# Mutating an antibody Fv against a DUF2513 protein

The target was a DUF2513 domain-containing protein from Planococcaceae. Its site was a mostly helical surface where nonpolar side chains lay among polar and charged ones.

Target sequence: MENFDFHNTKQPVLSSQFLSASHRSLFFQRLNDLTSYQQISPEYQAVLFILTSDDELYEKMGPYFSSDGFRSSDLFNETDFSGGYATIARAAADLFGQDYDTSLSGLVSSLDHDLFHTFLQALIIRKYGVNG

Starting Fv: VH: QVQLVQSGAEVKKPGASVKVSCKASGYTFTDYAIHWVRQAPGQGLEWMGYIVPYLGYKNYHQNFKDRVTMTRDTSISTAYMELSRLRSDDTAVYYCARETAVEEYFFLGGPWGQGTTVTVSS VL: DIVMSQSPSSLSASVGDRVTITCKSSQSILHPLLQKNLLAWYQQKPGKSPKLLIYWASNRASGVPDRFSGSGSGTDFTLTISSLQPEDFATYYCQQSLGQYTFGQGTKLEIK

This is the structural model for those sequences.
Amino acid sequence: MENFDFHNTKQPVLSSQFLSASHRSLFFQRLNDLTSYQQISPEYQAVLFILTSDDELYEKMGPYFSSDGFRSSDLFNETDFSGGYATIARAAADLFGQDYDTSLSGLVSSLDHDLFHTFLQALIIRKYGVNG
Amino acid sequence: QVQLVQSGAEVKKPGASVKVSCKASGYTFTDYAIHWVRQAPGQGLEWMGYIVPYLGYKNYHQNFKDRVTMTRDTSISTAYMELSRLRSDDTAVYYCARETAVEEYFFLGGPWGQGTTVTVSS
Amino acid sequence: DIVMSQSPSSLSASVGDRVTITCKSSQSILHPLLQKNLLAWYQQKPGKSPKLLIYWASNRASGVPDRFSGSGSGTDFTLTISSLQPEDFATYYCQQSLGQYTFGQGTKLEIK
């Protein structure tokens, strides 16, 4: 896991910001299945970054994310999430513009170290996009 | 030493299946996708698909999706490619290849296996 | 599938010659996010596995001599070997990775 330094926020989110080489690989392989417009959309990038970062998130969120968008209502009606996973999945939907009103205190208190780091990277991606 | 070592040559009859193994060493197996590429005698390279070992995510070329299965065993750092309902035109050398590290991740610049010759004849 | 068409299919040349191999894709292979052409060149010698020479159309892979260069964008790409050496006689393949990976049919470079 890379150490994140806010004083040097000019660093790209790409290879040095991904959790592993396989996270990066899966992210870009799934990104290439989206339309050209969606591939440059920070909303699609942020959700994709989250769902490719963890095996439980991938298995649960993956079927609800495609070039047709993020079917978050179906996801939450059909899928069980525990604590932190529920929080980051709702946060991903919020980053996509779907109003679940995830609270900042909820994010800090319910996400463990790895999920919180993943969320921070996704938030940067949502703001600035993934850079090559 | 980063390397991929494949299983030995196989001779099969039409209609049978073949399973080729690809054992990785010298790096963290779950960090990189493994691709499978074949080459018929005197012919060019044909991409068959890949597996992402961490999650078991697979992407098969359309020409093979009904006959190929790619799997892995992360406990022994080994990827597998199984091709079923073999035909004589499946005679080829089958390679496993690792994707390139960081900045070159769309390319097969990591190690390639030595190749496994599969001969399909009656 | 994105079709990759190489030209020529074979080529005879002498040590010291400058050679050029071309590769055309059936559609643009520019990655819309990375703004990089997802085009690679590989070298393969008889009985050996392929070796990556060039990635992102123009970047040399580690350990590849600087007599190898790649150029082009969009759909039209070129591999150039500025001064052939004896070890350069091989088959060369272009490959795209924007869609499902496809290779060109290969260009066999033979000694004259």

All structures and outcomes here came from computation, and none from an assay. Each candidate was compared with the parent, meaning the best design up to that point. Residues are numbered sequentially along each chain, without an antibody numbering scheme.

## Heavy Leu55Phe

Heavy Leu55, in CDR-H2, rested against target Leu26, Asp55 and Tyr58. With phenylalanine in its place, the candidate ranked lower. It could not be placed reliably on the target, so the cause was uncertain, but a rigid ring may have fitted poorly where the branched leucine had sat.

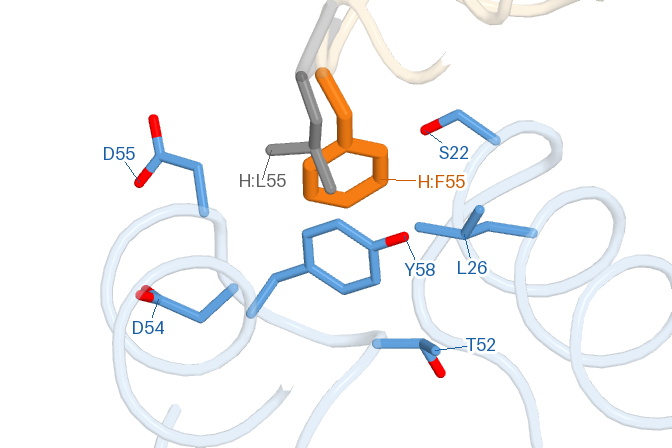
Heavy Leu55Phe, with the old side chain in gray, the new one in orange, and target residues including Leu26, Asp55 and Tyr58 in blue. These views use one predicted model apiece and draw its polar contacts as dashes; the text goes by what most predictions agree on, which may be fewer bonds.

## Heavy Leu55Ser

The same leucine, lying against target Leu26, Asp55 and Tyr58, was changed to the small, polar serine. This was computed to be strongly unfavorable, and no dependable structure emerged. A hydroxyl held close to nonpolar neighbors may have been costly to shield from water.

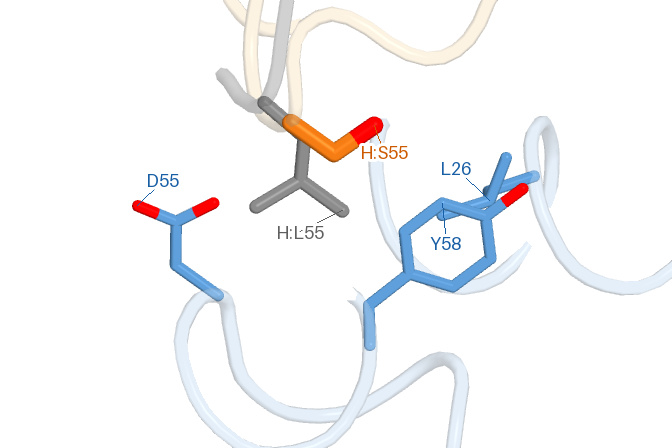
Heavy Leu55Ser with target Leu26, Asp55 and Tyr58.

## Heavy Tyr105Trp and light Pro32Asn

Heavy Tyr105 in CDR-H3, which contacted target Arg24 and Phe28, became tryptophan. Light Pro32 in CDR-L1, which touched target Ser36 and Gln39, became asparagine. The result was a far poorer predicted binder with an uncertain binding geometry. A larger ring or a loop loosened by losing proline could have been responsible, but neither mutation was tried alone.

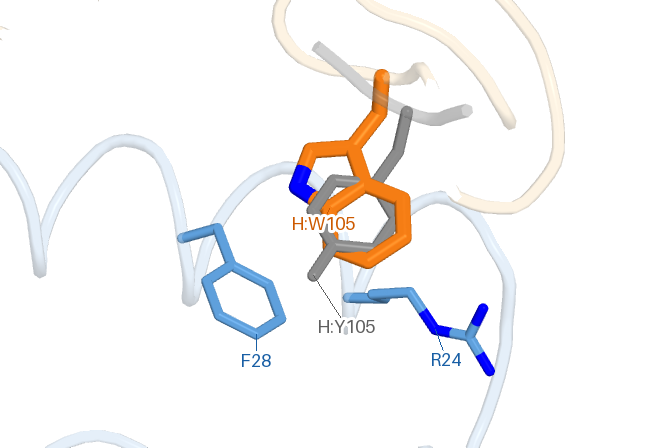
Heavy Tyr105Trp beside target Arg24 and Phe28.

## Heavy Leu55Asp

Aspartate replaced heavy Leu55 at its contact with target Leu26, Asp55 and Tyr58. The mutation was predicted to destabilize the complex greatly. The new contacts could not be read with confidence, although repulsion between the added carboxylate and target Asp55 was a plausible cause.

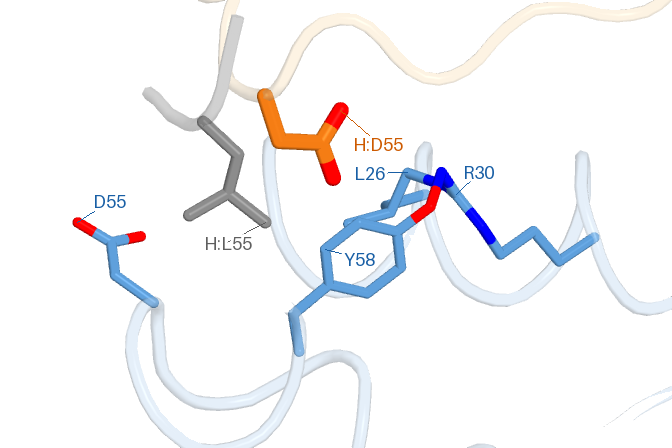
Heavy Leu55Asp with target Leu26, Arg30, Asp55 and Tyr58.

## Light Leu34Phe

Light Leu34, in CDR-L1, lay against target Phe28 and was mutated to phenylalanine. The candidate ranked higher and became the parent. Light Phe34 kept the same partner, and pairing aromatic rings probably improved the fit. Elsewhere, heavy Asp31 gained contact with target Ala21, while heavy Tyr57 lost target Tyr58 and heavy Phe106 lost target Phe28.

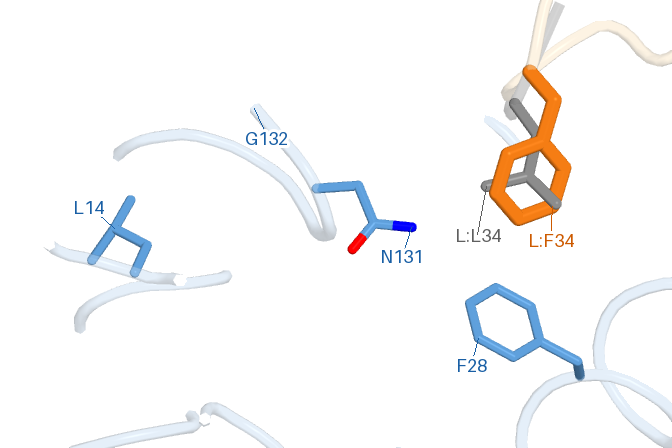
Light Leu34Phe with target Leu14, Phe28 and Asn131.

## Heavy Tyr57Glu

In CDR-H2, heavy Tyr57 leaned on target Leu26 and Arg30 and hydrogen-bonded to target Asp33. With glutamate there, the Fv was predicted to bind much more weakly, and its placement was unreliable. The mutation likely gave up the ring's packing while bringing a negative charge toward target Asp33.

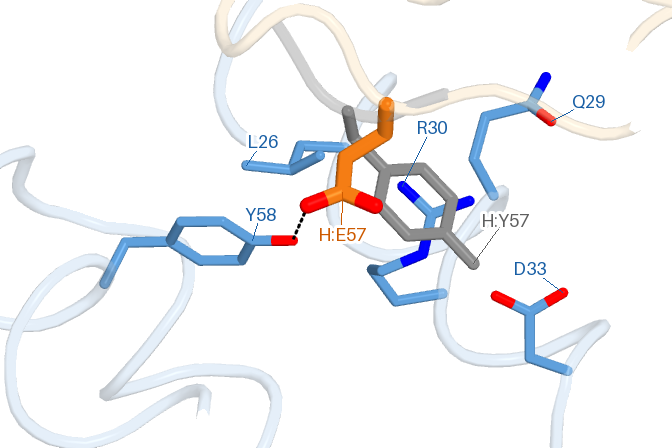
Heavy Tyr57Glu near target Leu26, Arg30 and Asp33.

## Heavy Tyr54Lys

Heavy Tyr54, another CDR-H2 residue, covered target Ser22 and Leu26 and was exchanged for lysine. This candidate ranked far lower and gave no trustworthy arrangement of the complex. A flexible, charged chain was presumably a poor substitute for a flat ring against target Leu26.

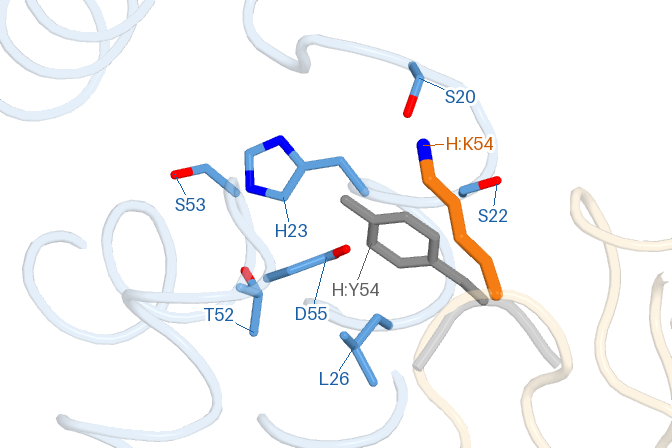
Heavy Tyr54Lys, overlaid on the parent's pose, with target Ser22, His23 and Leu26.

## Heavy Leu55Arg and light Phe34Tyr

Arginine replaced heavy Leu55, which touched target Leu26, Asp55 and Tyr58, and tyrosine replaced light Phe34, which touched target Phe28. Predicted binding was essentially unchanged, and the parent was retained.

Heavy Arg55 kept the leucine's neighbors, reached target Asp54 and formed a salt bridge with target Asp55. Light Tyr34 contacted target Phe28 and Asn131. The cost of stripping water from these polar groups may have offset the added contacts, or the mutations may have offset each other.

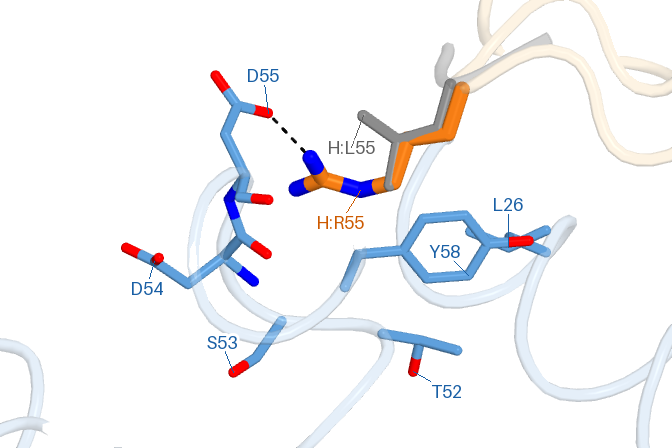
Heavy Leu55Arg with target Leu26, Asp54, Asp55 and Tyr58.

## Light Tyr101Ala

Light Tyr101, in CDR-L3, had hydrogen-bonded to target Gln29 in the starting design but only grazed it in the parent. Trimming it to alanine was computed to be favorable, and the mutation was carried forward.

The alanine made no consistent target contact. Heavy Thr30 and Asp31 gained hydrogen bonds to target Ser22, and heavy Tyr54 reached target His23, while heavy Glu99 lost its bond to target Ser25. Removing a little-used ring may have let the heavy chain settle more closely.

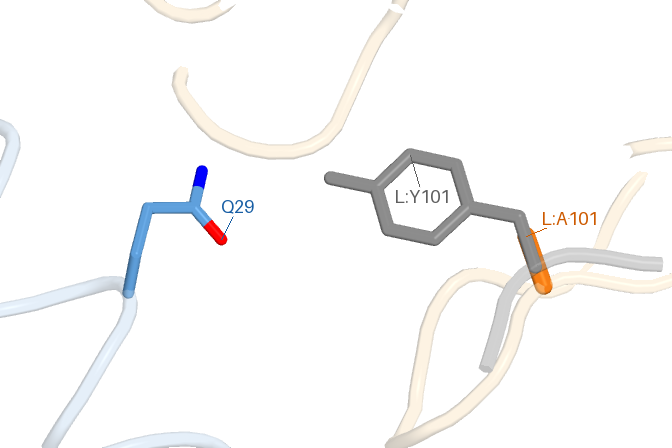
Light Tyr101Ala and target Gln29.

## Heavy Tyr57Arg and light Phe34Leu

Heavy Tyr57 now lay along target Leu26, Gln29, Arg30 and Asp33, hydrogen-bonding to the last. It became arginine, while light Phe34, against target Phe28, reverted to leucine. The pair was predicted to destabilize the complex severely, leaving no reliable structure. Leucine had already ranked below phenylalanine at light position 34, and target Arg30 may have repelled the arginine, but their shares of the loss were unknown.

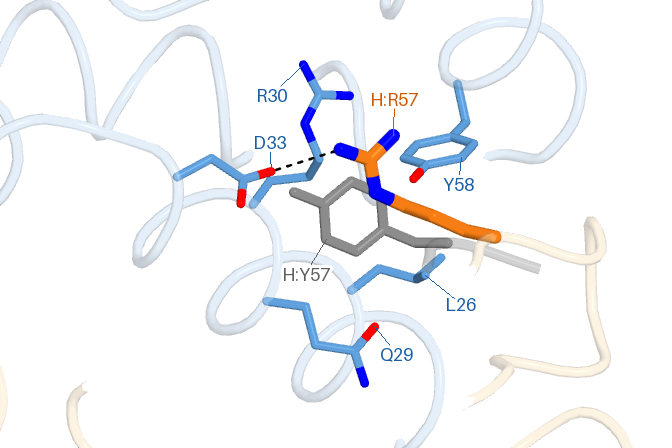
Heavy Tyr57Arg with target Leu26, Gln29, Arg30 and Asp33.

## Heavy Phe106Tyr and light Leu38Ala

Heavy Phe106 in CDR-H3, which touched target Asn32, was changed to tyrosine. Light Leu38 in CDR-L1, which had no persistent target contact, was changed to alanine. This better predicted binder became the parent.

Heavy Tyr106 hydrogen-bonded to the backbone of target Phe28 and nestled against target Phe28, Gln29 and Asn32, whereas light Ala38 did not engage the target. The added hydroxyl offered a likely explanation, though an indirect benefit from the alanine could not be excluded.

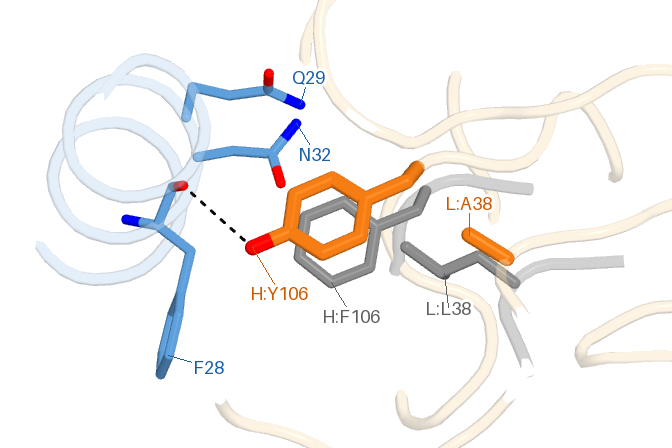
Heavy Phe106Tyr and light Leu38Ala with target Phe28, Gln29 and Asn32.

## Heavy Asn59Glu

Heavy Asn59, in CDR-H2, formed a hydrogen bond with target Asp33. Substituting glutamate was computed to be highly unfavorable. The new carboxylate sat close to that aspartate, probably turning an attraction into a repulsion. Heavy Glu104 and Tyr106 gained hydrogen bonds to target Arg24, which evidently did not compensate.

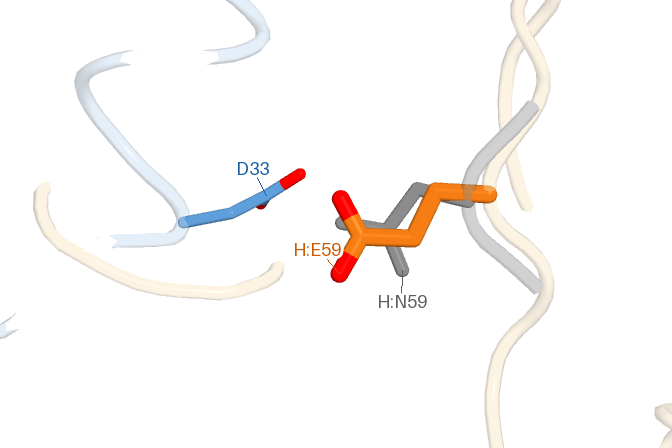
Heavy Asn59Glu and target Asp33.

## Heavy Val52Thr

Heavy Val52, in CDR-H2, fitted against target Leu26 and Gln29. Threonine, similar in shape but with a hydroxyl for one methyl, took its place. The candidate was predicted to bind more weakly. The threonine kept only the contact with target Leu26, and light Leu33 lost touch with target Phe28. This spot seemed to prefer a fully nonpolar side chain.

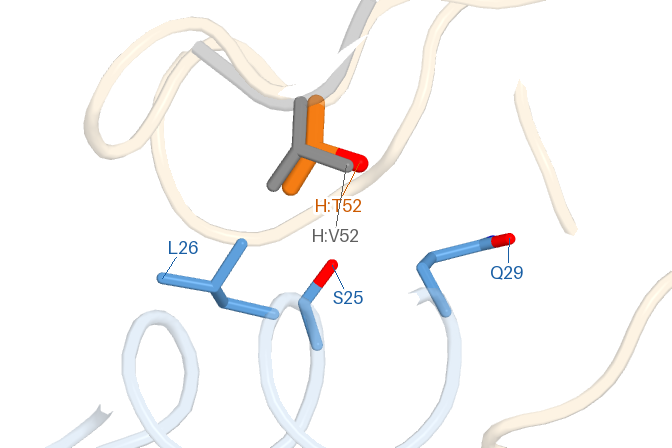
Heavy Val52Thr with target Ser25, Leu26 and Gln29.

## Heavy Leu55Gly

Glycine removed the side chain of heavy Leu55, which still met target Leu26, Asp55 and Tyr58. The candidate ranked about level with the parent and was not adopted. Heavy Gly55 only brushed target Leu26 and Tyr58, so the leucine's packing appeared dispensable in this parent. Backbone freedom may have compensated, but the contacts did not explain why glycine was tolerated when serine, in an earlier parent, was not.

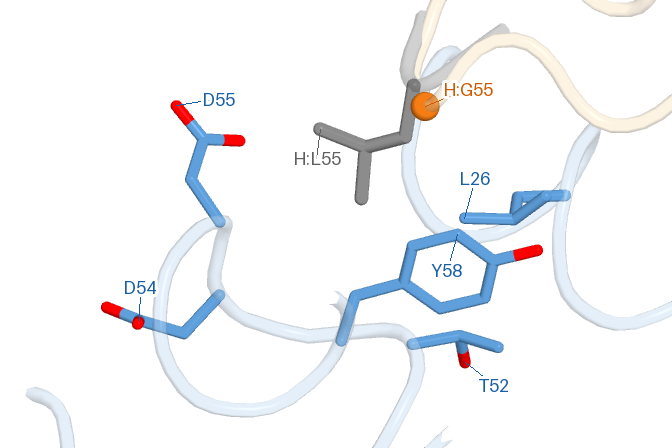
Heavy Leu55Gly near target Leu26, Asp55 and Tyr58.

## Heavy Tyr57Phe and heavy Ala101Val

Heavy Tyr57, which contacted target Leu26, Gln29 and Arg30 and hydrogen-bonded to target Asp33, became phenylalanine. Heavy Ala101 in CDR-H3, without a stable target contact, became valine. Together they were predicted to stabilize the complex, and both were kept.

Heavy Phe57 retained the ring's contacts except with target Asp33, which also lost its bond to heavy Asn59. Heavy Val101 just reached target Arg24. New hydrogen bonds joined heavy Tyr54 to the backbone of target Thr52, the heavy Glu104 backbone to target Arg24, and heavy Tyr105 to target Asn32. The gain may have come from this broader adjustment and could not be assigned to either mutation.

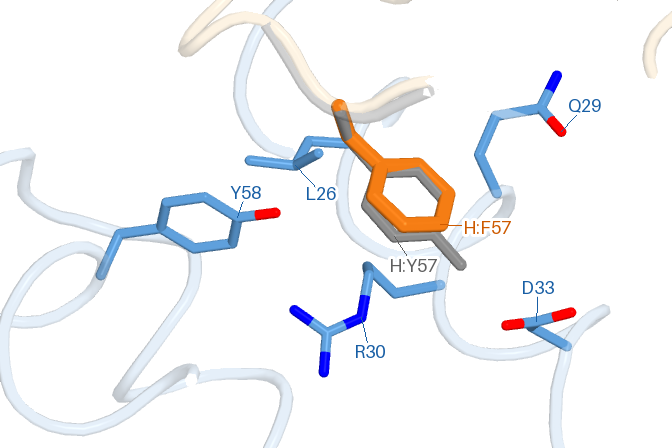
Heavy Tyr57Phe with target Leu26, Gln29, Arg30 and Asp33.

## Light His31Tyr

Light His31, in CDR-L1, hydrogen-bonded to target Asn32. Tyrosine at this position made a much poorer predicted binder. It still bonded to target Asn32 and also pressed against it, and neighboring light residues gained contacts with target Asn131. However, heavy Tyr54 lost its hydrogen bond to target Thr52, and heavy Glu104 and Tyr106 lost theirs to target Arg24. The larger ring may have shifted the Fv at the heavy chain's expense.

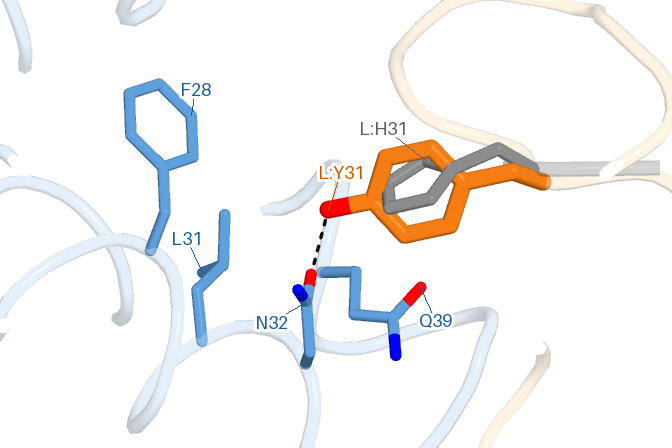
Light His31Tyr with target Phe28, Leu31, Asn32 and Gln39.

## The final design

The best design combined heavy Tyr57Phe, Ala101Val and Phe106Tyr with light Leu34Phe, Leu38Ala and Tyr101Ala. It ranked far higher than the starting Fv, and its interface was predicted with confidence.

Final Fv: VH: QVQLVQSGAEVKKPGASVKVSCKASGYTFTDYAIHWVRQAPGQGLEWMGYIVPYLGFKNYHQNFKDRVTMTRDTSISTAYMELSRLRSDDTAVYYCARETVVEEYYFLGGPWGQGTTVTVSS VL: DIVMSQSPSSLSASVGDRVTITCKSSQSILHPLFQKNALAWYQQKPGKSPKLLIYWASNRASGVPDRFSGSGSGTDFTLTISSLQPEDFATYYCQQSLGQATFGQGTKLEIK

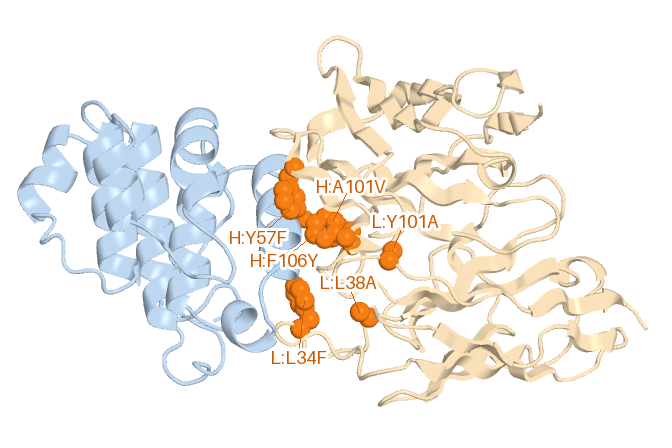
The whole final complex, with the target in pale blue, the Fv in pale orange and the side chains that differ from the start as orange spheres.

## What the predictions favored

Around target Leu26, the predictions favored rings and nonpolar side chains from CDR-H2: heavy Val52, Tyr54 and Phe57. Target Phe28 was a second center of packing, met by light Leu33 and the rings of light Phe34 and heavy Tyr106. Hydrogen bonds surrounded these patches, linking heavy Thr30 and Asp31 to target Ser22, heavy Tyr50 and Glu99 to target Gln29, heavy Glu104 and Tyr106 to target Arg24, and heavy Tyr105 and light His31 to target Asn32.

Extra bulk was not always welcome: alanine was favored over tyrosine at light position 101, and histidine over tyrosine at light position 31. Heavy position 55 accepted leucine, glycine or, alongside a second mutation, arginine, but fared worse with phenylalanine and far worse with serine. The predictions also argued against threonine at heavy position 52, lysine at heavy position 54, and acidic side chains at heavy positions 55, 57 and 59, where the Fv faced target Asp55 and Asp33.